Editing a nanobody against a Dermabacter DUF2087 protein

The target is a DUF2087 domain-containing protein from Dermabacter.

Target sequence: MTATAHARNTDPHTSHEAAATVKVTRNRLALLTFIKTSMPRQFTDKQLVAAYTKAQGRPGVPEQAESGIRTRRKELADANLLHNIGTVRNGRRPEQLWEVAA

Starting nanobody, numbered sequentially along the chain: QVQLQESGGGSVQPGGSLTLSCAASGYDFDFLVMGWFRQAPGKENEGVAAISGFVDLTTYADSVKGRFTISRDNAKDTVYLRMNSLKPEDTAIYYCASGRNFYRGFSDFEYWGQGTQVTVSS

The predicted pose of the binder on its target:
Amino acid sequence: MTATAHARNTDPHTSHEAAATVKVTRNRLALLTFIKTSMPRQFTDKQLVAAYTKAQGRPGVPEQAESGIRTRRKELADANLLHNIGTVRNGRRPEQLWEVAA
Amino acid sequence: QVQLQESGGGSVQPGGSLTLSCAASGYDFDFLVMGWFRQAPGKENEGVAAISGFVDLTTYADSVKGRFTISRDNAKDTVYLRMNSLKPEDTAIYYCASGRNFYRGFSDFEYWGQGTQVTVSS
């Protein structure tokens, strides 16, 4: 009788995914800290990207591409650490307005 | 732990100017949210101005907007309050404070200096 093993935690994709997850987790926590210390109470992704890009590269503010910043912000919102509080018009298209959850 | 030391208080006539300074030590200054608070005789402590970490965003109490300016020099670990057009109502003990949550306005400041007296009298 031979039991066929299913994929295990040690397969090469799992090790690569673990390393990527650590970086994403670090960048998400750094973004939340930056938001708390350095953003106004209410902000848009455009404002966040502009502010973060100006500050990144210093200790505690790791470099992130614009798409990474937006994705980390979405993850924080999905975790209920940020709340959508409506929209604001800063041009032709409305932007979502965010704040840190209480 | 953060230690804060204010200086620059004194007496001036109405319409005069003063600049307060606050030297910070014991923590990475770039991460600190810095603020100035004041307490007049018989009144509660009130927030005056705050400045964010990293990007130097500012918030002011309505009563001081256009007259007071908060700024910071991260190379010297020092925050400033430039006070122009001073009024008798600005007479108070002014406190430097630090915190970690700029988005909360004047809430959640953790470390405080000893205070410096500002007196505006005719």

Every structure and outcome here is a computed prediction, and none comes from a binding measurement.

The first design makes the edit G53D in the nanobody's CDR2, where Gly53 uses its backbone to hydrogen-bond with Thr37 and Ser38 on a target helix. The edit is expected to hurt, and the starting sequence stays the best design so far. The variant cannot be placed reliably on the target, so any reason is a guess, but a short, charged side chain may be hard to accommodate so near the helix backbone.

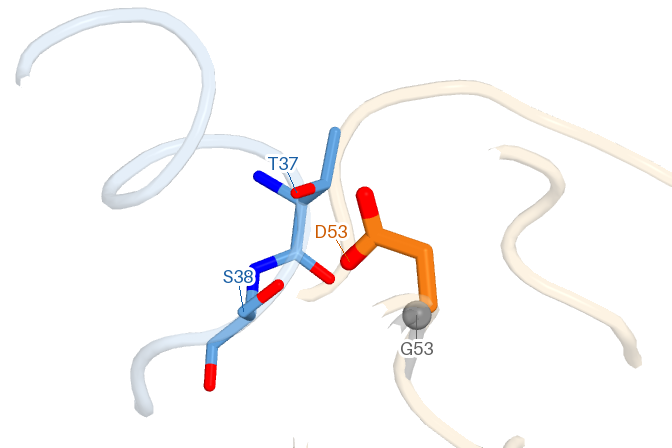
G53D laid onto the earlier design's pose beside target Thr37 and Ser38, with the old residue in gray, the new one in orange and the target's residues in blue. In every panel, a dashed line is a polar contact in that particular model; the text goes by what most predictions agree on, which may be fewer bonds.

Next comes Y103F in CDR3. Tyr103 makes a backbone-to-backbone hydrogen bond with target Lys36 and rests against both that lysine and the target's Val100. Predicted affinity decreases, and the tyrosine stays. The binding position becomes uncertain here too. Since only the hydroxyl is removed, the polar tip of the ring seems to matter, although the contacts show no hydrogen-bond partner for it.

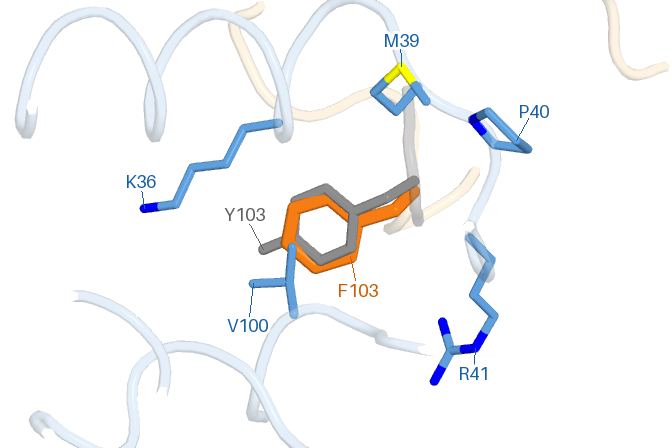
Y103F with target Lys36, Met39, Pro40, Arg41 and Val100.

Y103M puts a flexible, sulfur-containing chain in place of the same ring against target Lys36 and Val100. This is predicted to be harmful and is dropped. No dependable complex emerges, which suggests that hydrophobic bulk alone cannot stand in for the tyrosine.

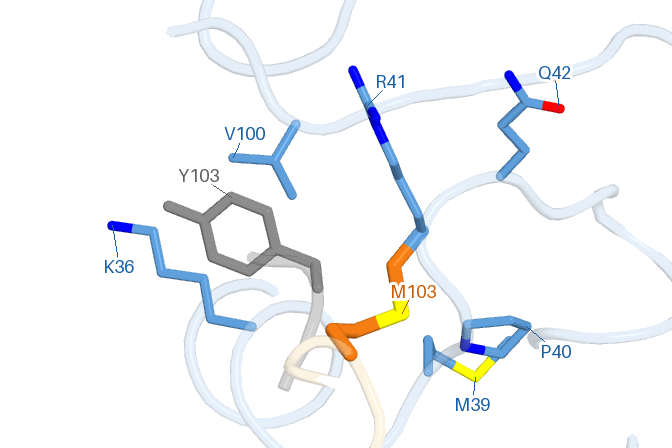
Y103M with target Lys36, Pro40, Arg41 and Val100.

Back in CDR2, F54Y adds a hydroxyl to a ring that lies against target Phe34, Arg58 and Val61, while the residue's backbone hydrogen-bonds to Arg58. The edit is expected to help, and this becomes the best design so far. Tyr54 keeps those contacts, reaches target Ala55 and forms a hydrogen bond to the backbone of Pro59. The likely gain is that the ring keeps its packing while the hydroxyl satisfies a backbone carbonyl in the target's loop.

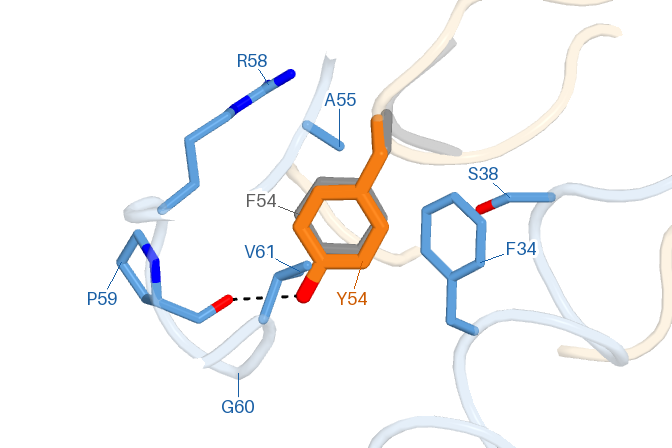
F54Y among target Phe34, Ala55, Arg58, Pro59 and Val61.

With Tyr54 in place, L57F changes a CDR2 leucine that touches target Met39 and Pro40, in the loop just after the helix. Predicted affinity increases, so Phe57 joins Tyr54 in the best design so far. The phenylalanine holds both contacts and extends to target Ala51, though Tyr54 loses touch with Ala55. A broad, flat ring probably covers this nonpolar patch more fully than leucine does.

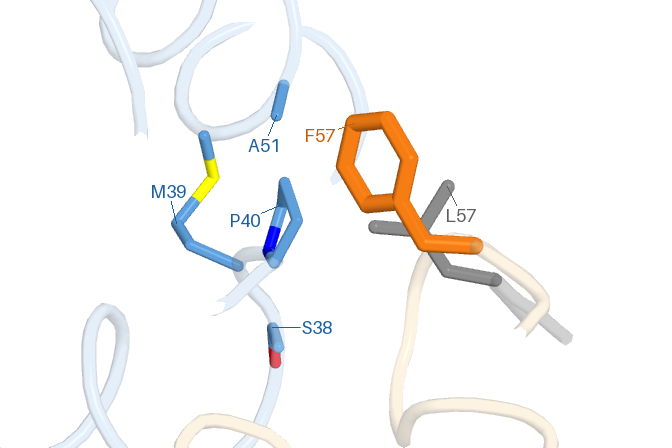
L57F beside target Met39, Pro40 and Ala51.

The next design combines F31N and Y103V. In the best design so far, Phe31 of CDR1 leans on target Thr37, and Tyr103 still meets target Lys36 and Val100. The pair is predicted to be very harmful, and neither edit is kept. The nanobody has no well-defined placement. Losing the tyrosine fits the earlier results at 103, but its share of the damage cannot be separated from that of losing Phe31.

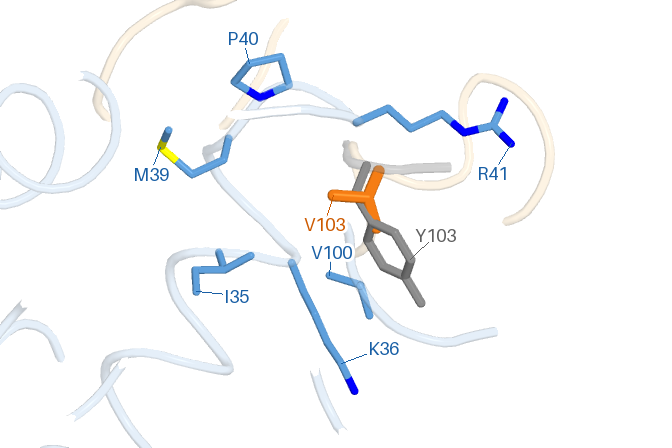
Y103V with target Ile35, Lys36, Pro40 and Val100.

R100N and Y103W are made together in CDR3. The nanobody's Arg100 only grazes target Lys36 and Thr37, while Tyr103 supplies its usual backbone bond and packing. Together they are expected to hurt, and both are discarded. Asn100 grazes the same residues, and Trp103 preserves the bond to Lys36 and the contacts with Lys36 and target Val100. Tryptophan, like tyrosine, is an aromatic hydrogen-bond donor, which may be why the complex stays well defined. The contacts do not explain the decline, and either edit could be responsible.

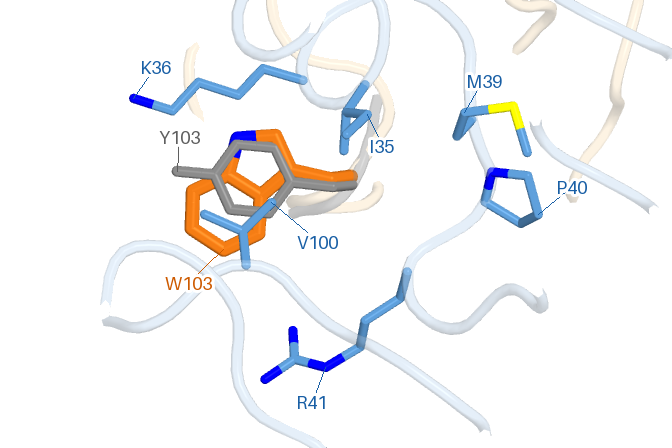
Y103W with target Lys36, Pro40, Arg41 and Val100.

V33T swaps a methyl for a hydroxyl on a CDR1 valine that sits against target Thr37. Predicted affinity is essentially unchanged, and the valine is retained. Thr33 only brushes Thr37, Gly53 loses its backbone bond to that residue, and Tyr54 trades target Phe34 for Ala55. The interface appears able to absorb these small shifts, so close packing from position 33 is probably not critical.

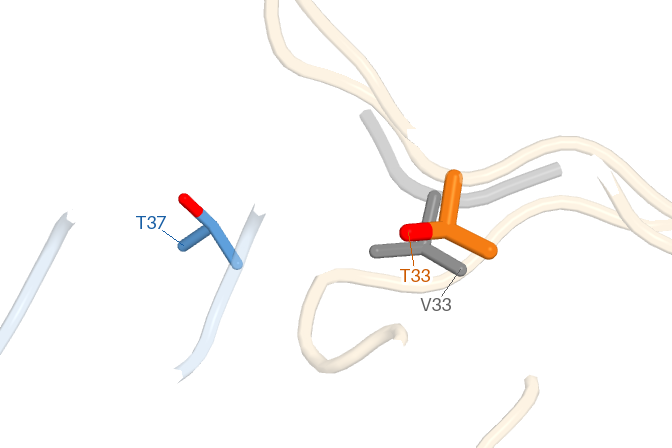
V33T next to target Thr37.

V55I lengthens a CDR2 valine that now touches target Ser38. The edit is predicted to be harmless, but without a clear gain it is not carried forward. Ile55 leaves Ser38 and meets the target's Phe34, Ala51 and Lys54 instead. There seems to be room for either branched side chain, and touching more residues does not in itself improve the prediction.

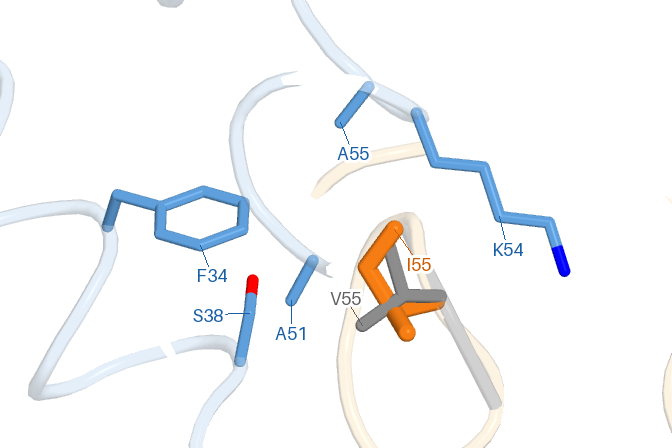
V55I among target Phe34, Ser38, Ala51 and Lys54.

Y54S removes the ring that contacts target Phe34, Arg58 and Val61, at a position that hydrogen-bonds to Arg58 and the Pro59 backbone. Predicted affinity decreases, so Tyr54 stays. Ser54 reaches only Phe34. The effect also spreads, as Gly53 loses its bonds to target Thr37 and Ser38 and Val33 slips off Thr37, although Phe31 picks up target Pro59. A hydroxyl apparently needs the ring beneath it, both to fill the space and to reach the loop.

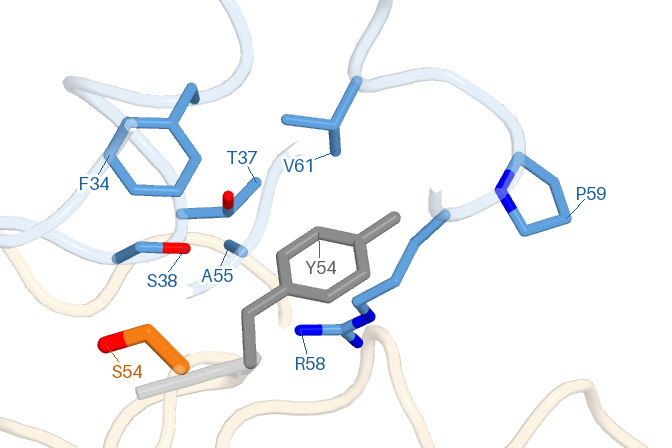
Y54S with target Phe34, Arg58, Pro59 and Val61.

F57Y adds a hydroxyl to the ring covering target Met39, Pro40 and Ala51. This is expected neither to help nor to hurt, and Phe57 remains. Tyr57 keeps Met39 and Pro40 but not Ala51. Elsewhere, the backbone of the nanobody's Arg100 gains a bond to target Thr37, while Tyr54 gains target Ala55 and loses its bond to Arg58. The new hydroxyl finds no steady partner, so the ring is probably what counts here.

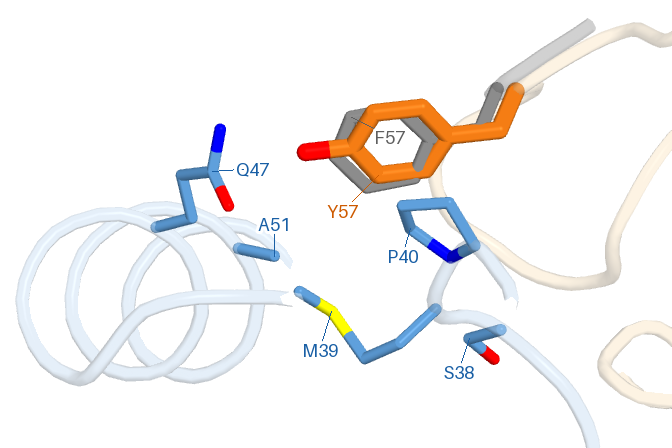
F57Y near target Met39, Pro40, Gln47 and Ala51.

F102Y makes the same chemical change in CDR3. Phe102 bonds backbone to backbone with target Lys36 and lies across Thr37, Met39 and Pro40. Predicted affinity holds about level, and the edit is not taken up. Tyr102 reproduces all these contacts, and Val55 additionally touches target Phe34. The backbone and ring seem to do the work, leaving the hydroxyl with little to add.

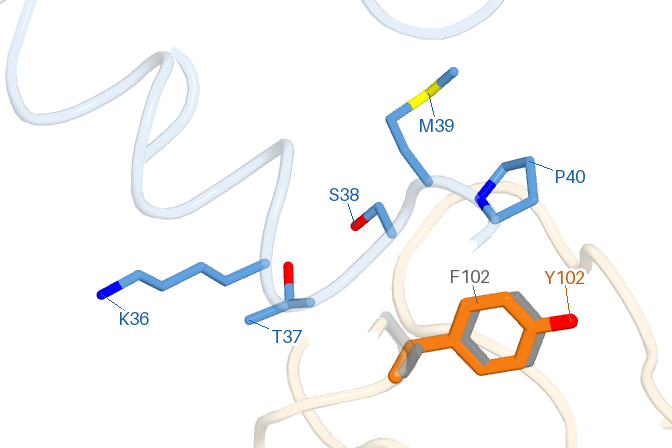
F102Y against target Lys36, Thr37, Met39 and Pro40.

R104G strips the side chain from a CDR3 arginine that has no persistent contact with the target. The edit is expected to hurt badly, and Arg104 stays. Glycine makes no lasting contact either, so the contacts offer no explanation. One possibility is that the arginine supports the loop's shape, and that a flexible glycine makes it costlier to hold neighbouring Phe102 and Tyr103 in position.

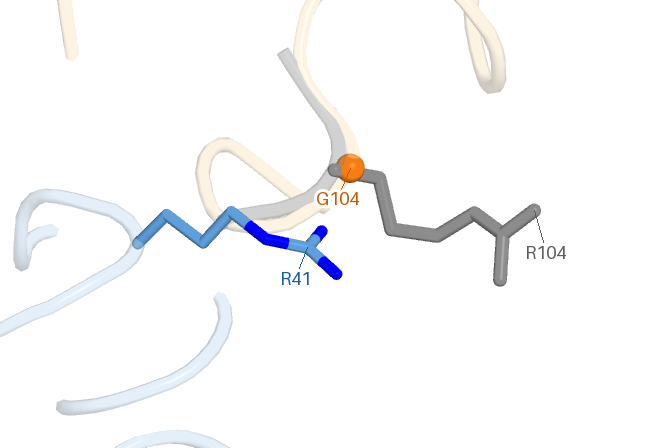
R104G near target Arg41.

D56G in CDR2 is paired with F106I in CDR3. Neither Asp56 nor Phe106 steadily touches the target. The combination is predicted to be harmful and is left behind. The new residues also stay clear of the target, but Tyr54 loses its bond to target Arg58 while gaining Ala55, and Val55 comes away from target Ser38. An indirect effect on loop shape is plausible, though it cannot be assigned to either edit.

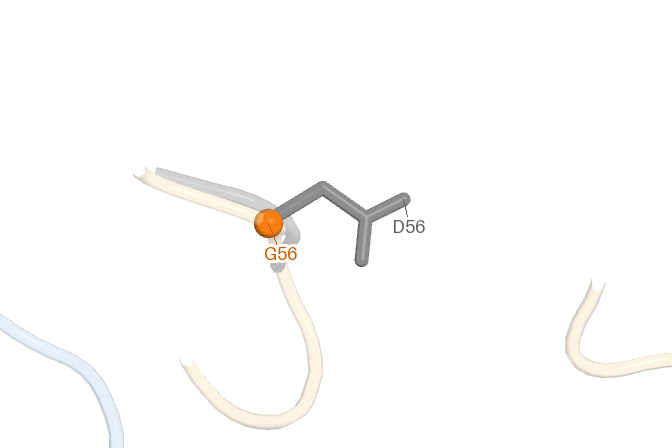
D56G, with no target residue close enough to be drawn.

N101E places a longer, acidic side chain at a CDR3 position where asparagine only skims target Lys36. The edit is predicted to be harmless but no better, so Asn101 is kept. Glu101 settles against Lys36, though without a salt bridge. Phe102 gains a backbone bond to target Thr37 and Tyr54 reaches Ala55, while Gly53 loses its bonds to Thr37 and Ser38 and Val33 loses Thr37. These gains and losses may simply cancel.

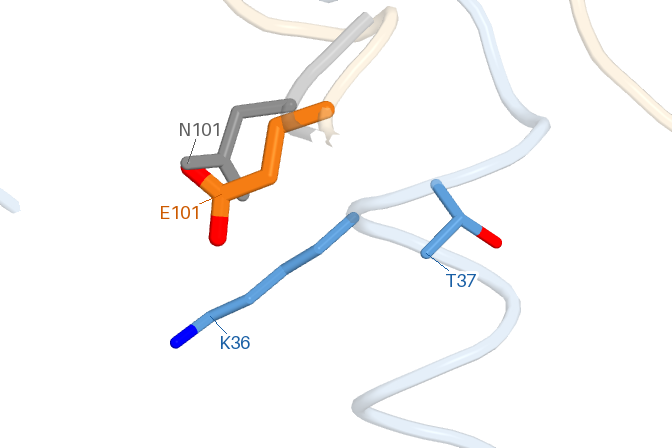
N101E beside target Lys36 and Thr37.

G53R and S107E are then introduced together. Gly53 still bonds through its backbone to target Thr37 and Ser38, and Ser107 in CDR3 has no regular contact with the target. Predicted affinity increases, and both edits are carried forward. Arg53 keeps the backbone bond to Ser38 and replaces the one to Thr37 with packing against it, while Glu107 stays off the target. Phe31 gains target Pro59, Val33 leaves Thr37, and Tyr54 gains Ala55 but gives up Phe34 and its bond to Arg58. Arginine's long chain may lie along the helix and carry its charge clear in a way aspartate's cannot. Still, neither edit was tried alone, so the credit belongs to the pair.

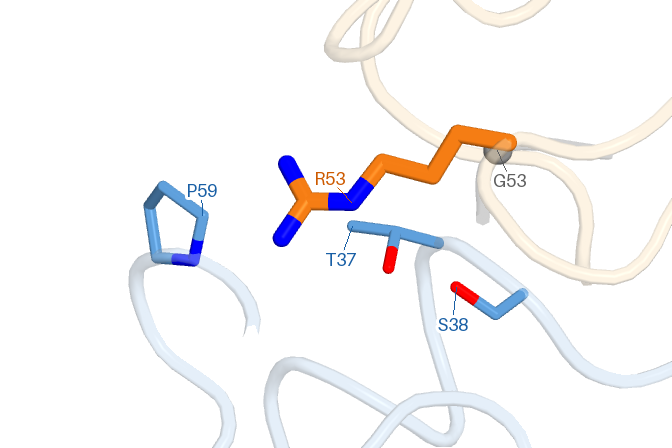
G53R with target Thr37, Ser38 and Pro59.

The best design overall carries G53R, F54Y, L57F and S107E. Its modelled interface is confident, and its predicted affinity is far higher than that of the starting nanobody.

Final sequence: QVQLQESGGGSVQPGGSLTLSCAASGYDFDFLVMGWFRQAPGKENEGVAAISRYVDFTTYADSVKGRFTISRDNAKDTVYLRMNSLKPEDTAIYYCASGRNFYRGFEDFEYWGQGTQVTVSS

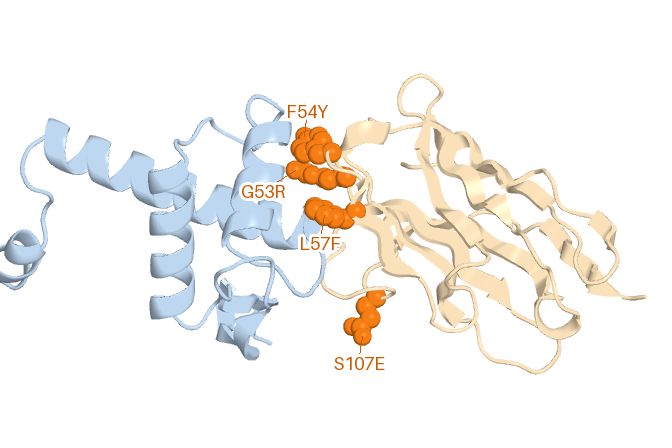
The whole final complex, with the target in pale blue, the nanobody in pale orange and the side chains that differ from the start as orange spheres.

The predictions favor a binder that holds the target's helix end and following loop, Lys36 to Pro40, with both CDR2 and CDR3. In CDR3, positions 102 and 103 bond through their backbones to target Lys36. Position 102 takes phenylalanine or tyrosine over target Thr37, Met39 and Pro40, whereas 103 does best with tyrosine against target Lys36 and Val100. In CDR2, the preference is for tyrosine at 54, reaching the target's Pro59 backbone, and an aromatic ring at 57 over target Met39 and Pro40. Valine and isoleucine serve equally at 55, and arginine at 53 is favored in combination with glutamate at 107.

The predictions argue against aspartate at 53, shrinking 54 to serine, purely nonpolar replacements at 103 and glycine at 104. Extra hydroxyls at 33, 57 and 102 bring no expected benefit, in contrast to the one at 54, which finds a backbone partner. Loop residues that make no steady contact also deserve care, since changing them can lower predicted affinity as much as edits at the interface do.